# A nanobody against a Bradyrhizobium DUF982 protein

The surface this nanobody covers is one face of a helix and the neighbouring strands of a DUF982 domain-containing protein from Bradyrhizobium. It mixes lysines and arginines with small and branched hydrophobic side chains, and the starting design meets it with CDR3.

Target sequence: MFVVRLKRPNEDFDFKTFDSAKAALARFRAAQKLLIDGGLEGCALFEARAGDAESAVAMVNQGTAVLIDSNLGSGAPPQTSARTA

Starting nanobody: DVQLVESGGGLVNPGGSLRLSCAASGRTISSDAMGWFRQAPGKEREFVVAISGGGSTKDAVSLEGRFTISRDNAKNTVYLQINSLRPEDTAVYYCASDDWLDDFLSPDEDNYDYWGQGTLVTVSS

Folding the sequences together gives this model.
């Protein structure tokens, strides 16, 4: 499965899962465009070897999913100190 | 269970106008990104027009502003107004929705999760 993770301003991470790489990539590219426009603080695309959406998201949160690509927004707040992700 | 149902298709004369409806059930679409797509026989599905959750719109430049999307949140419905109908407008018209990137106006069909079955518009030649 594939997972797109978004970071919106003042919100927790938001996740969407996909069975197809094509659909996941289309969503990630849309997120990249929204990030350039300042609508997001970040976006990331993962591959997770999971049988369902809940397990795929858990793998992302546990750091066991494969990171394919990620971006930070140019309008994101500056990192100013020991922020833990 | 989310359903989108298009209606209002049929046989129309060239130069006429037609309004298509897309009624949603199973969720409130008032904040969704909504799009209209069409597929002519033997062609790929193509983008027509979209409206964001915030009310901004985007249309396909090649359609010369003849297609207008609108939203009626009280009826949980979006509309496609088609003006100056031409024989090349003959197609199956699809409504699509996305609740995740609801502020992004996408011409890419892969950015819409929910789809209707389509309604046929035939413009006589």
């Amino acid at each position: 499965m594939f997972v797109v993770r978004l970071k919106r301003p003042n919100e927790d991470f938001d996740f969407k899962t996909f069975d197809s790489a094509k659909a996941a990539l289309a969503r990630f590219r849309a997120a990249q465009k929204l990030l350039i426009d300042g609508g997001l603080e970040g976006c990331a695309l993962f591959e997770a070897r999971a049988g369902d959406a809940e397990s795929a998201v858990a793998m992302v949160n546990q750091g066991t999913a494969v990171l394919i690509d990620s971006n930070l927004g140019s309008g994101a707040p500056p990192q100013t100190s020991a922020r833990t992700a | 269970d989310v359903q989108l149902v298009e209606s209002g298709g049929g046989l129309v004369n060239p130069g006429g106008s037609l309004r298509l409806s897309c009624a949603a059930s199973g969720r409130t679409i008032s904040s969704d990104a909504m799009g209209w797509f069409r597929q002519a026989p033997g062609k790929e599905r193509e983008f027509v027009v979209a409206i964001s959750g915030g009310g901004s719109t985007k249309d396909a430049v090649s359609l010369e502003g003849r297609f207008t999307i609108s939203r009626d949140n009280a009826k949980n419905t979006v509309y496609l107004q088609i003006n100056s109908l031409r024989p090349e407008d003959t197609a199956v018209y699809y409504c699509a929705s996305d609740d995740w990137l609801d502020d992004f106006l996408s011409p890419d069909e892969d950015n819409y999760d929910y789809w209707g079955q389509g309604t046929l518009v035939t413009v006589s030649s």

Nothing here is measured in the lab: the structures and the changes in binding all come from a prediction model. Nanobody residues are numbered sequentially along the chain. Each trial is compared with the reference, meaning the best design so far, and all mutations are in the nanobody's CDR3 unless noted.

## Contacts along the target helix

Trial 1 is D98F/D113A. Binder D98 forms a salt bridge with target R27, while D113 pairs with both K16 and R27. Predicted binding is sharply reduced, and the model cannot place the variant with confidence. Neither new side chain is charged, so lost charge pairing is the likely cause, though the two mutations cannot be judged separately.

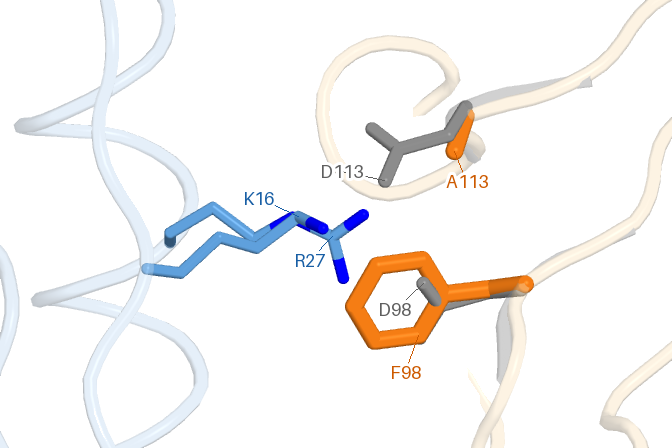
D98F/D113A laid onto the reference pose near target K16 and R27, with old side chains gray, new ones orange and target residues blue. Dashes in these pictures mark polar contacts in a single prediction; only those that persist from model to model count as bonds in the text.

Trial 2 combines S52N, in CDR2, with F104H. S52 has no consistent contact with the target, and F104 rests against target A30 and K33. Predicted binding is improved, making this the reference. N52 has no consistent contact either, and H104 only grazes target R27 and L34. Elsewhere, binder L101 now reaches target L6 and binder D103 meets target L34. The loop may be settling more snugly, but neither mutation can take the credit alone.

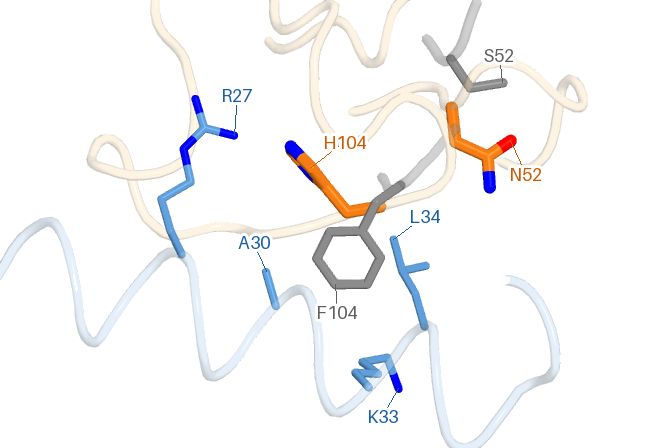
S52N/F104H, shown with target R27, A30, K33 and L34.

Trial 3 tests D103L/N111D. D103 lies against target L34. N111 hydrogen-bonds to the backbone of target A26 and rests on R27, with a backbone hydrogen bond to that arginine too. The variant is far less likely to bind, by the model, and has no reliable pose. Leucine looks a reasonable partner for L34, so suspicion falls on the aspartate, which lacks asparagine's side-chain hydrogen-bond donor.

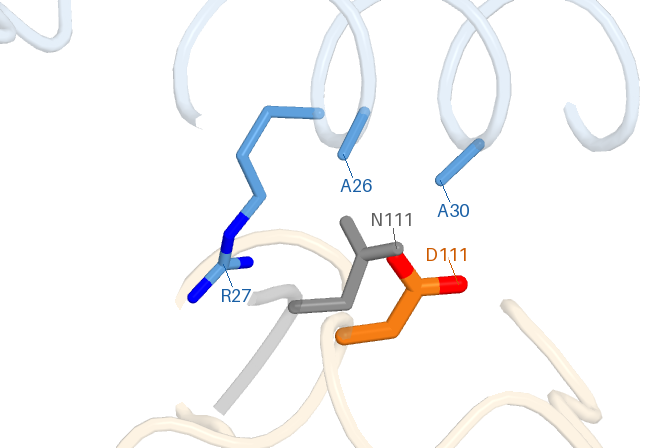
N111D beside target A26, R27 and A30.

Trial 4, L101D/N111Y, changes the same asparagine along with L101, which nestles among target L6, A30, A31 and L34. Predicted binding drops steeply, leaving no trustworthy complex. Either mutation could be responsible: aspartate brings a charge into a hydrophobic patch, and tyrosine is probably too bulky to reproduce the close approach to the A26 backbone.

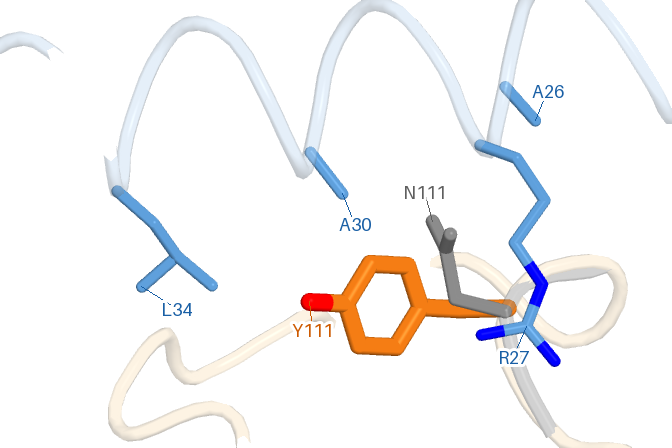
N111Y overlaid on the reference pose, with target A26, R27, A30 and L34.

## The strands and the basic side chains

Trial 5 is W100Y/D110E. W100 spreads across target V4, L6, D14, F15, K16 and R27, hydrogen-bonds to D14 and makes a backbone hydrogen bond with R8. D110 forms a salt bridge with target K22 and touches A23. Predicted binding is greatly reduced, and the docking becomes uncertain. Both swaps look conservative, but tyrosine covers less area and lacks the indole NH, while glutamate holds its charge farther out. Either could spoil a close fit.

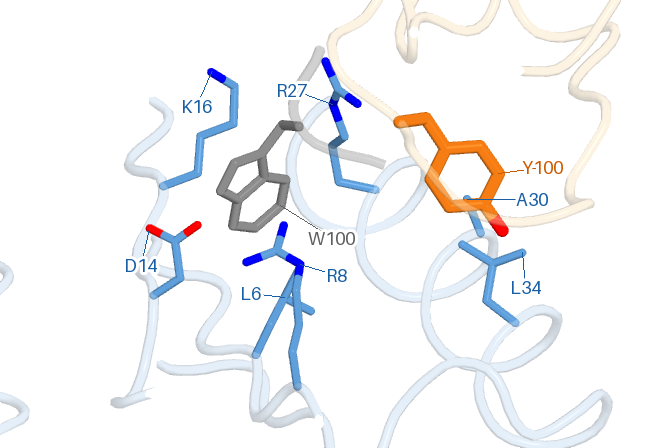
W100Y placed on the reference pose among target L6, R8, D14, K16, R27, A30 and L34.

In trial 6, D98Q/Y112H alters two neighbours of target R27: the aspartate that pairs with it and a tyrosine that just brushes it. The model rates binding as much less likely and settles on no clear pose. Glutamine can hydrogen-bond but cannot balance the arginine's charge. The smaller, more polar ring at 112 may also contribute.

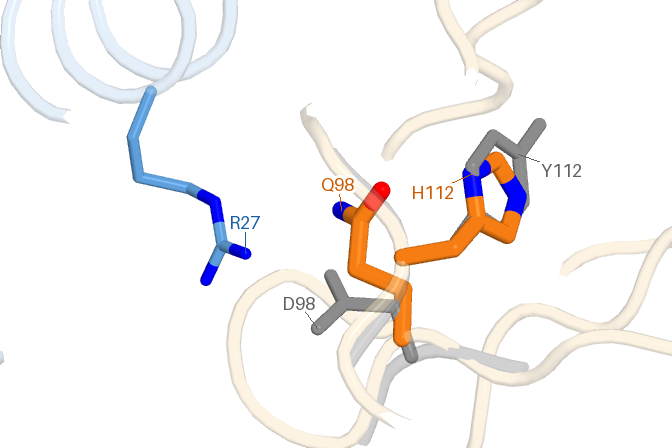
D98Q/Y112H next to target R27.

Trial 7 makes N111D by itself, at the residue that bonds to target A26 and R27. Predicted binding is strongly reduced, with no dependable pose. This mutation is therefore enough to account for trial 3, which leaves the effect of D103L unknown. Aspartate has nearly the shape of asparagine, but it cannot donate a hydrogen bond to a backbone carbonyl, and the nearby arginine apparently does not compensate.

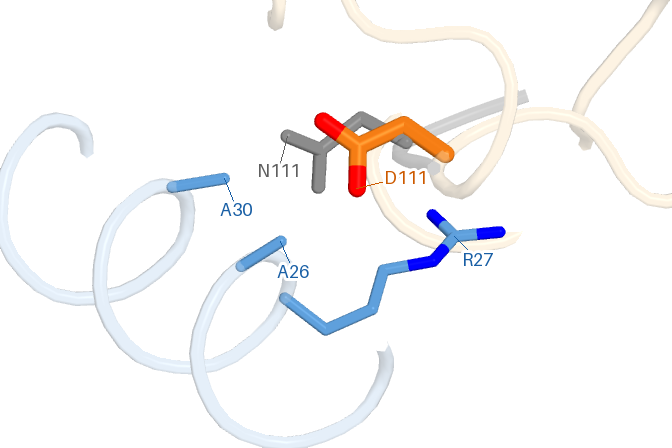
N111D on its own, with target A26, R27 and A30.

Trial 8 brings in D108N/D110V. D108 makes only glancing contact with target A26, whereas D110 holds the salt bridge to K22. Binding becomes far less likely, by the model, and the nanobody's placement is unreliable. Losing the K22 pairing is the simpler explanation, although both mutations remove negative charge near a basic surface.

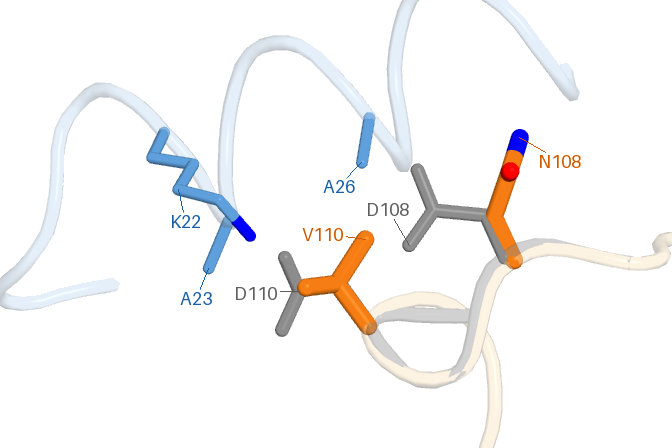
D108N/D110V superimposed on the reference pose by target K22, A23 and A26.

Trial 9, D98W/D110M, replaces the partners of target R27 and K22 together. There is a large fall in predicted binding, and no convincing complex emerges. Tryptophan can stack on arginine and methionine can lie along a lysine, but here such contacts seem a poor exchange for salt bridges.

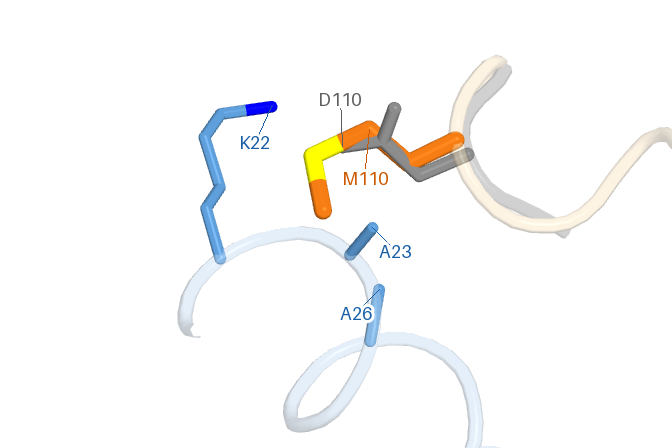
D110M laid onto the reference pose beside target K22, A23 and A26.

Trial 10 is N111S/Y112D, at the asparagine bonded to target A26 and R27 and the tyrosine at the edge of R27. Predicted binding is heavily reduced, and the pose is in doubt. Serine can donate a hydrogen bond but may be too short to reach A26, and aspartate removes the ring at 112. An extra acid near R27 is evidently not enough to make up for these changes.

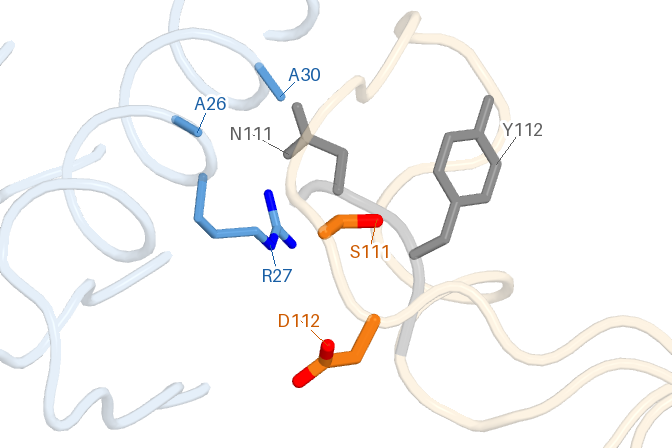
N111S/Y112D with target A26, R27 and A30.

Trial 11 pairs D108A with D113L. D108 skims target A26, and D113 bridges K16 and R27. This variant is much less likely to bind, by the model, which finds no firm placement for it. As in trial 1, the carboxylate at 113 is gone, plausibly leaving both basic residues short of a partner. Again, a second mutation prevents a clean verdict.

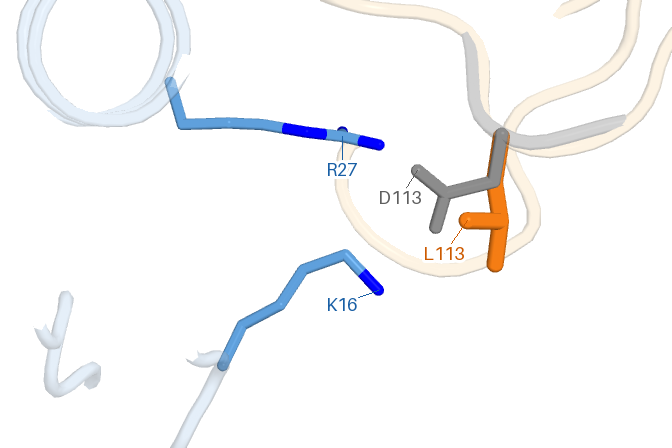
D113L overlaid on the reference pose near target K16 and R27.

Trial 12 tries D98E/D110N on the aspartates that pair with target R27 and K22, respectively. Predicted binding is reduced by a wide margin, without a credible pose. One mutation keeps the charge and changes the length, and the other keeps the shape and drops the charge. Both properties may matter, but the pair cannot establish that.

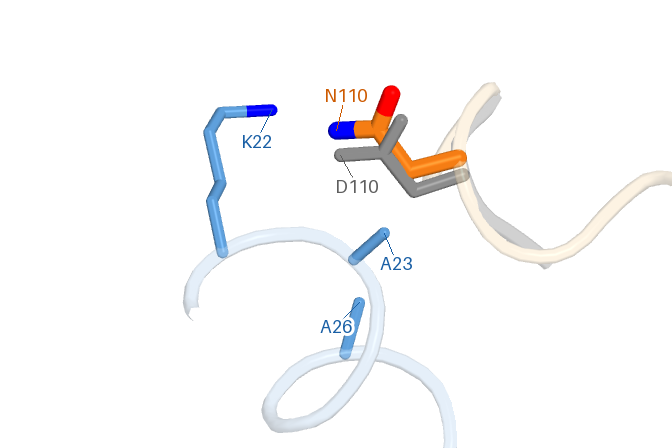
D110N set on the reference pose with target K22, A23 and A26.

## The hydrophobic patch and its surroundings

Trial 13 is D103S/Y112F. D103 sits against target L34, and Y112 lightly contacts R27. The variant is more likely to bind, by the model, and becomes the reference. S103 and F112 keep those same contacts, so the contacts do not explain the gain. Removing a charge from beside a leucine may help, as may dropping the hydroxyl while keeping the ring.

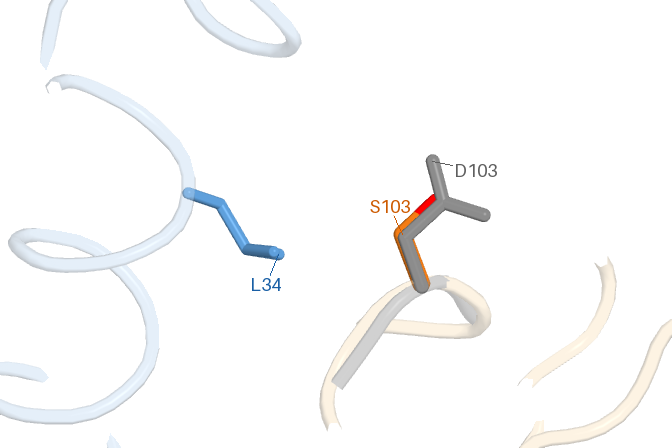
D103S against target L34.

Trial 14 makes D98Q/L101W, changing the partner of target R27 and the leucine set among target L6, A30, A31 and L34. Predicted binding is sharply reduced, and the model is unsure where the nanobody sits. Tryptophan may overfill the leucine's space. However, D98Q also appears in trial 6 and could explain the loss by itself.

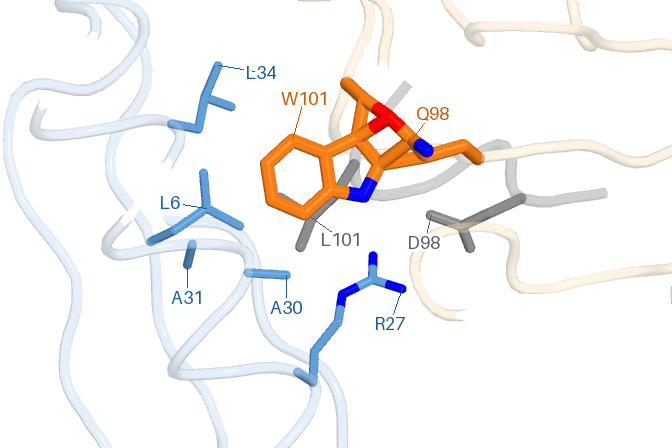
D98Q/L101W with target L6, R27, A30, A31 and L34.

Trial 15 is the single mutation D102P, at a residue with no lasting target contact. Predicted binding is improved, and the reference now includes this proline. P102 has no lasting contact either, so the effect is presumably indirect. Proline restricts the backbone and may hold the adjacent W100 and L101 in a useful shape. Removing the charge could also play a part.

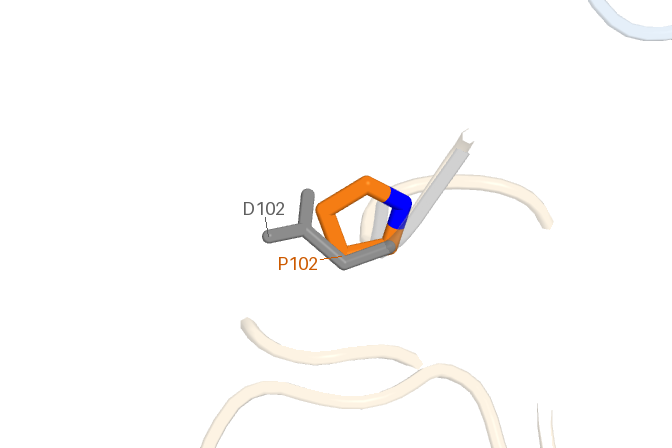
D102P, with no target residue close enough to be drawn.

Trial 16 tests F112A, where the phenylalanine makes only marginal contact with target R27. Predicted binding is greatly reduced, and no secure pose remains. So small a contact hardly accounts for this. More likely the ring supports CDR3 itself, which would fit tyrosine and phenylalanine both serving here while the variants carrying histidine, aspartate or alanine fare poorly.

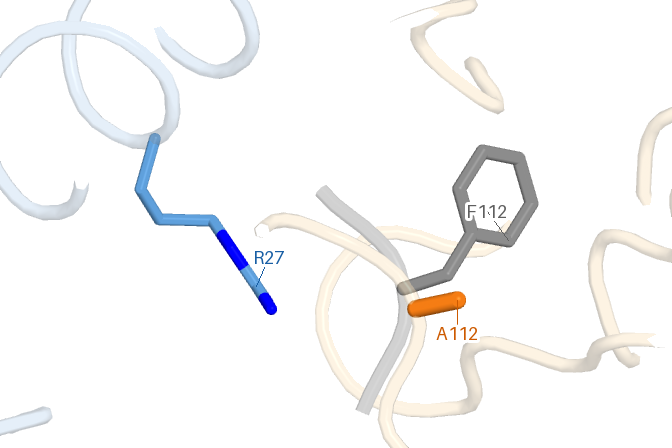
F112A near target R27.

Trial 17 is D98N/L101T, at the salt bridge to target R27 and the leucine contacting target L6, A30, A31 and L34. By the model, binding is far less likely and the complex is poorly defined. Asparagine gives up the charge, and the smaller, polar threonine probably fills the hydrophobic patch less well. Their shares of the loss are unknown.

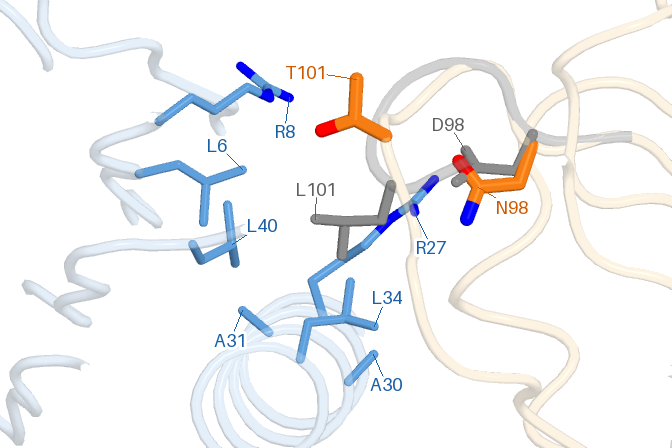
D98N/L101T laid onto the reference pose among target L6, R8, R27, A30, A31, L34 and L40.

## What the target asks of a binder

The best design overall is the one from trial 15, carrying S52N/D102P/D103S/F104H/Y112F. Its predicted binding is greatly improved over the start, and its interface is modelled with confidence.

Final nanobody: DVQLVESGGGLVNPGGSLRLSCAASGRTISSDAMGWFRQAPGKEREFVVAINGGGSTKDAVSLEGRFTISRDNAKNTVYLQINSLRPEDTAVYYCASDDWLPSHLSPDEDNFDYWGQGTLVTVSS

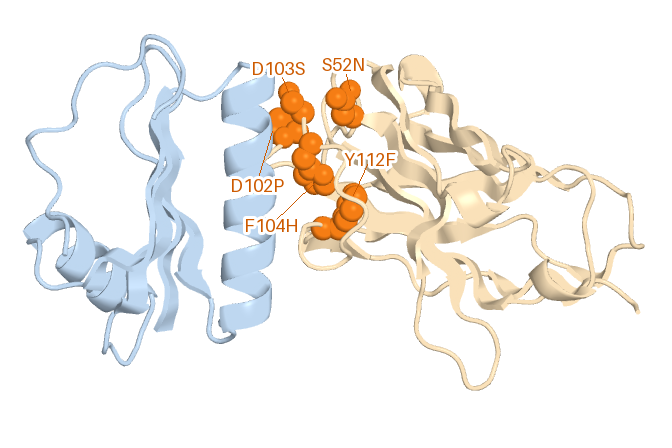
The whole final complex, target pale blue and binder pale orange, with side chains that differ from the start as orange spheres.

The predictions favor aspartates at binder 98, 110 and 113, facing target R27, K22 and K16/R27, respectively. They also favor W100 across the strands, a leucine at 101 in the patch formed by target L6, A30, A31 and L34, and N111 bonded to the helix backbone. Of these, only N111 is tested alone, so the case for the others rests on their contacts and on paired mutations.

The predicted gains come from around this core: proline at 102 and, as parts of pairs, serine at 103, histidine at 104, phenylalanine at 112 and asparagine at 52. The model's results argue against neutralizing or lengthening the salt-bridging aspartates, resizing W100 or L101, putting a charge at 101 or 111, and removing the large ring at 112, however little of the target it touches.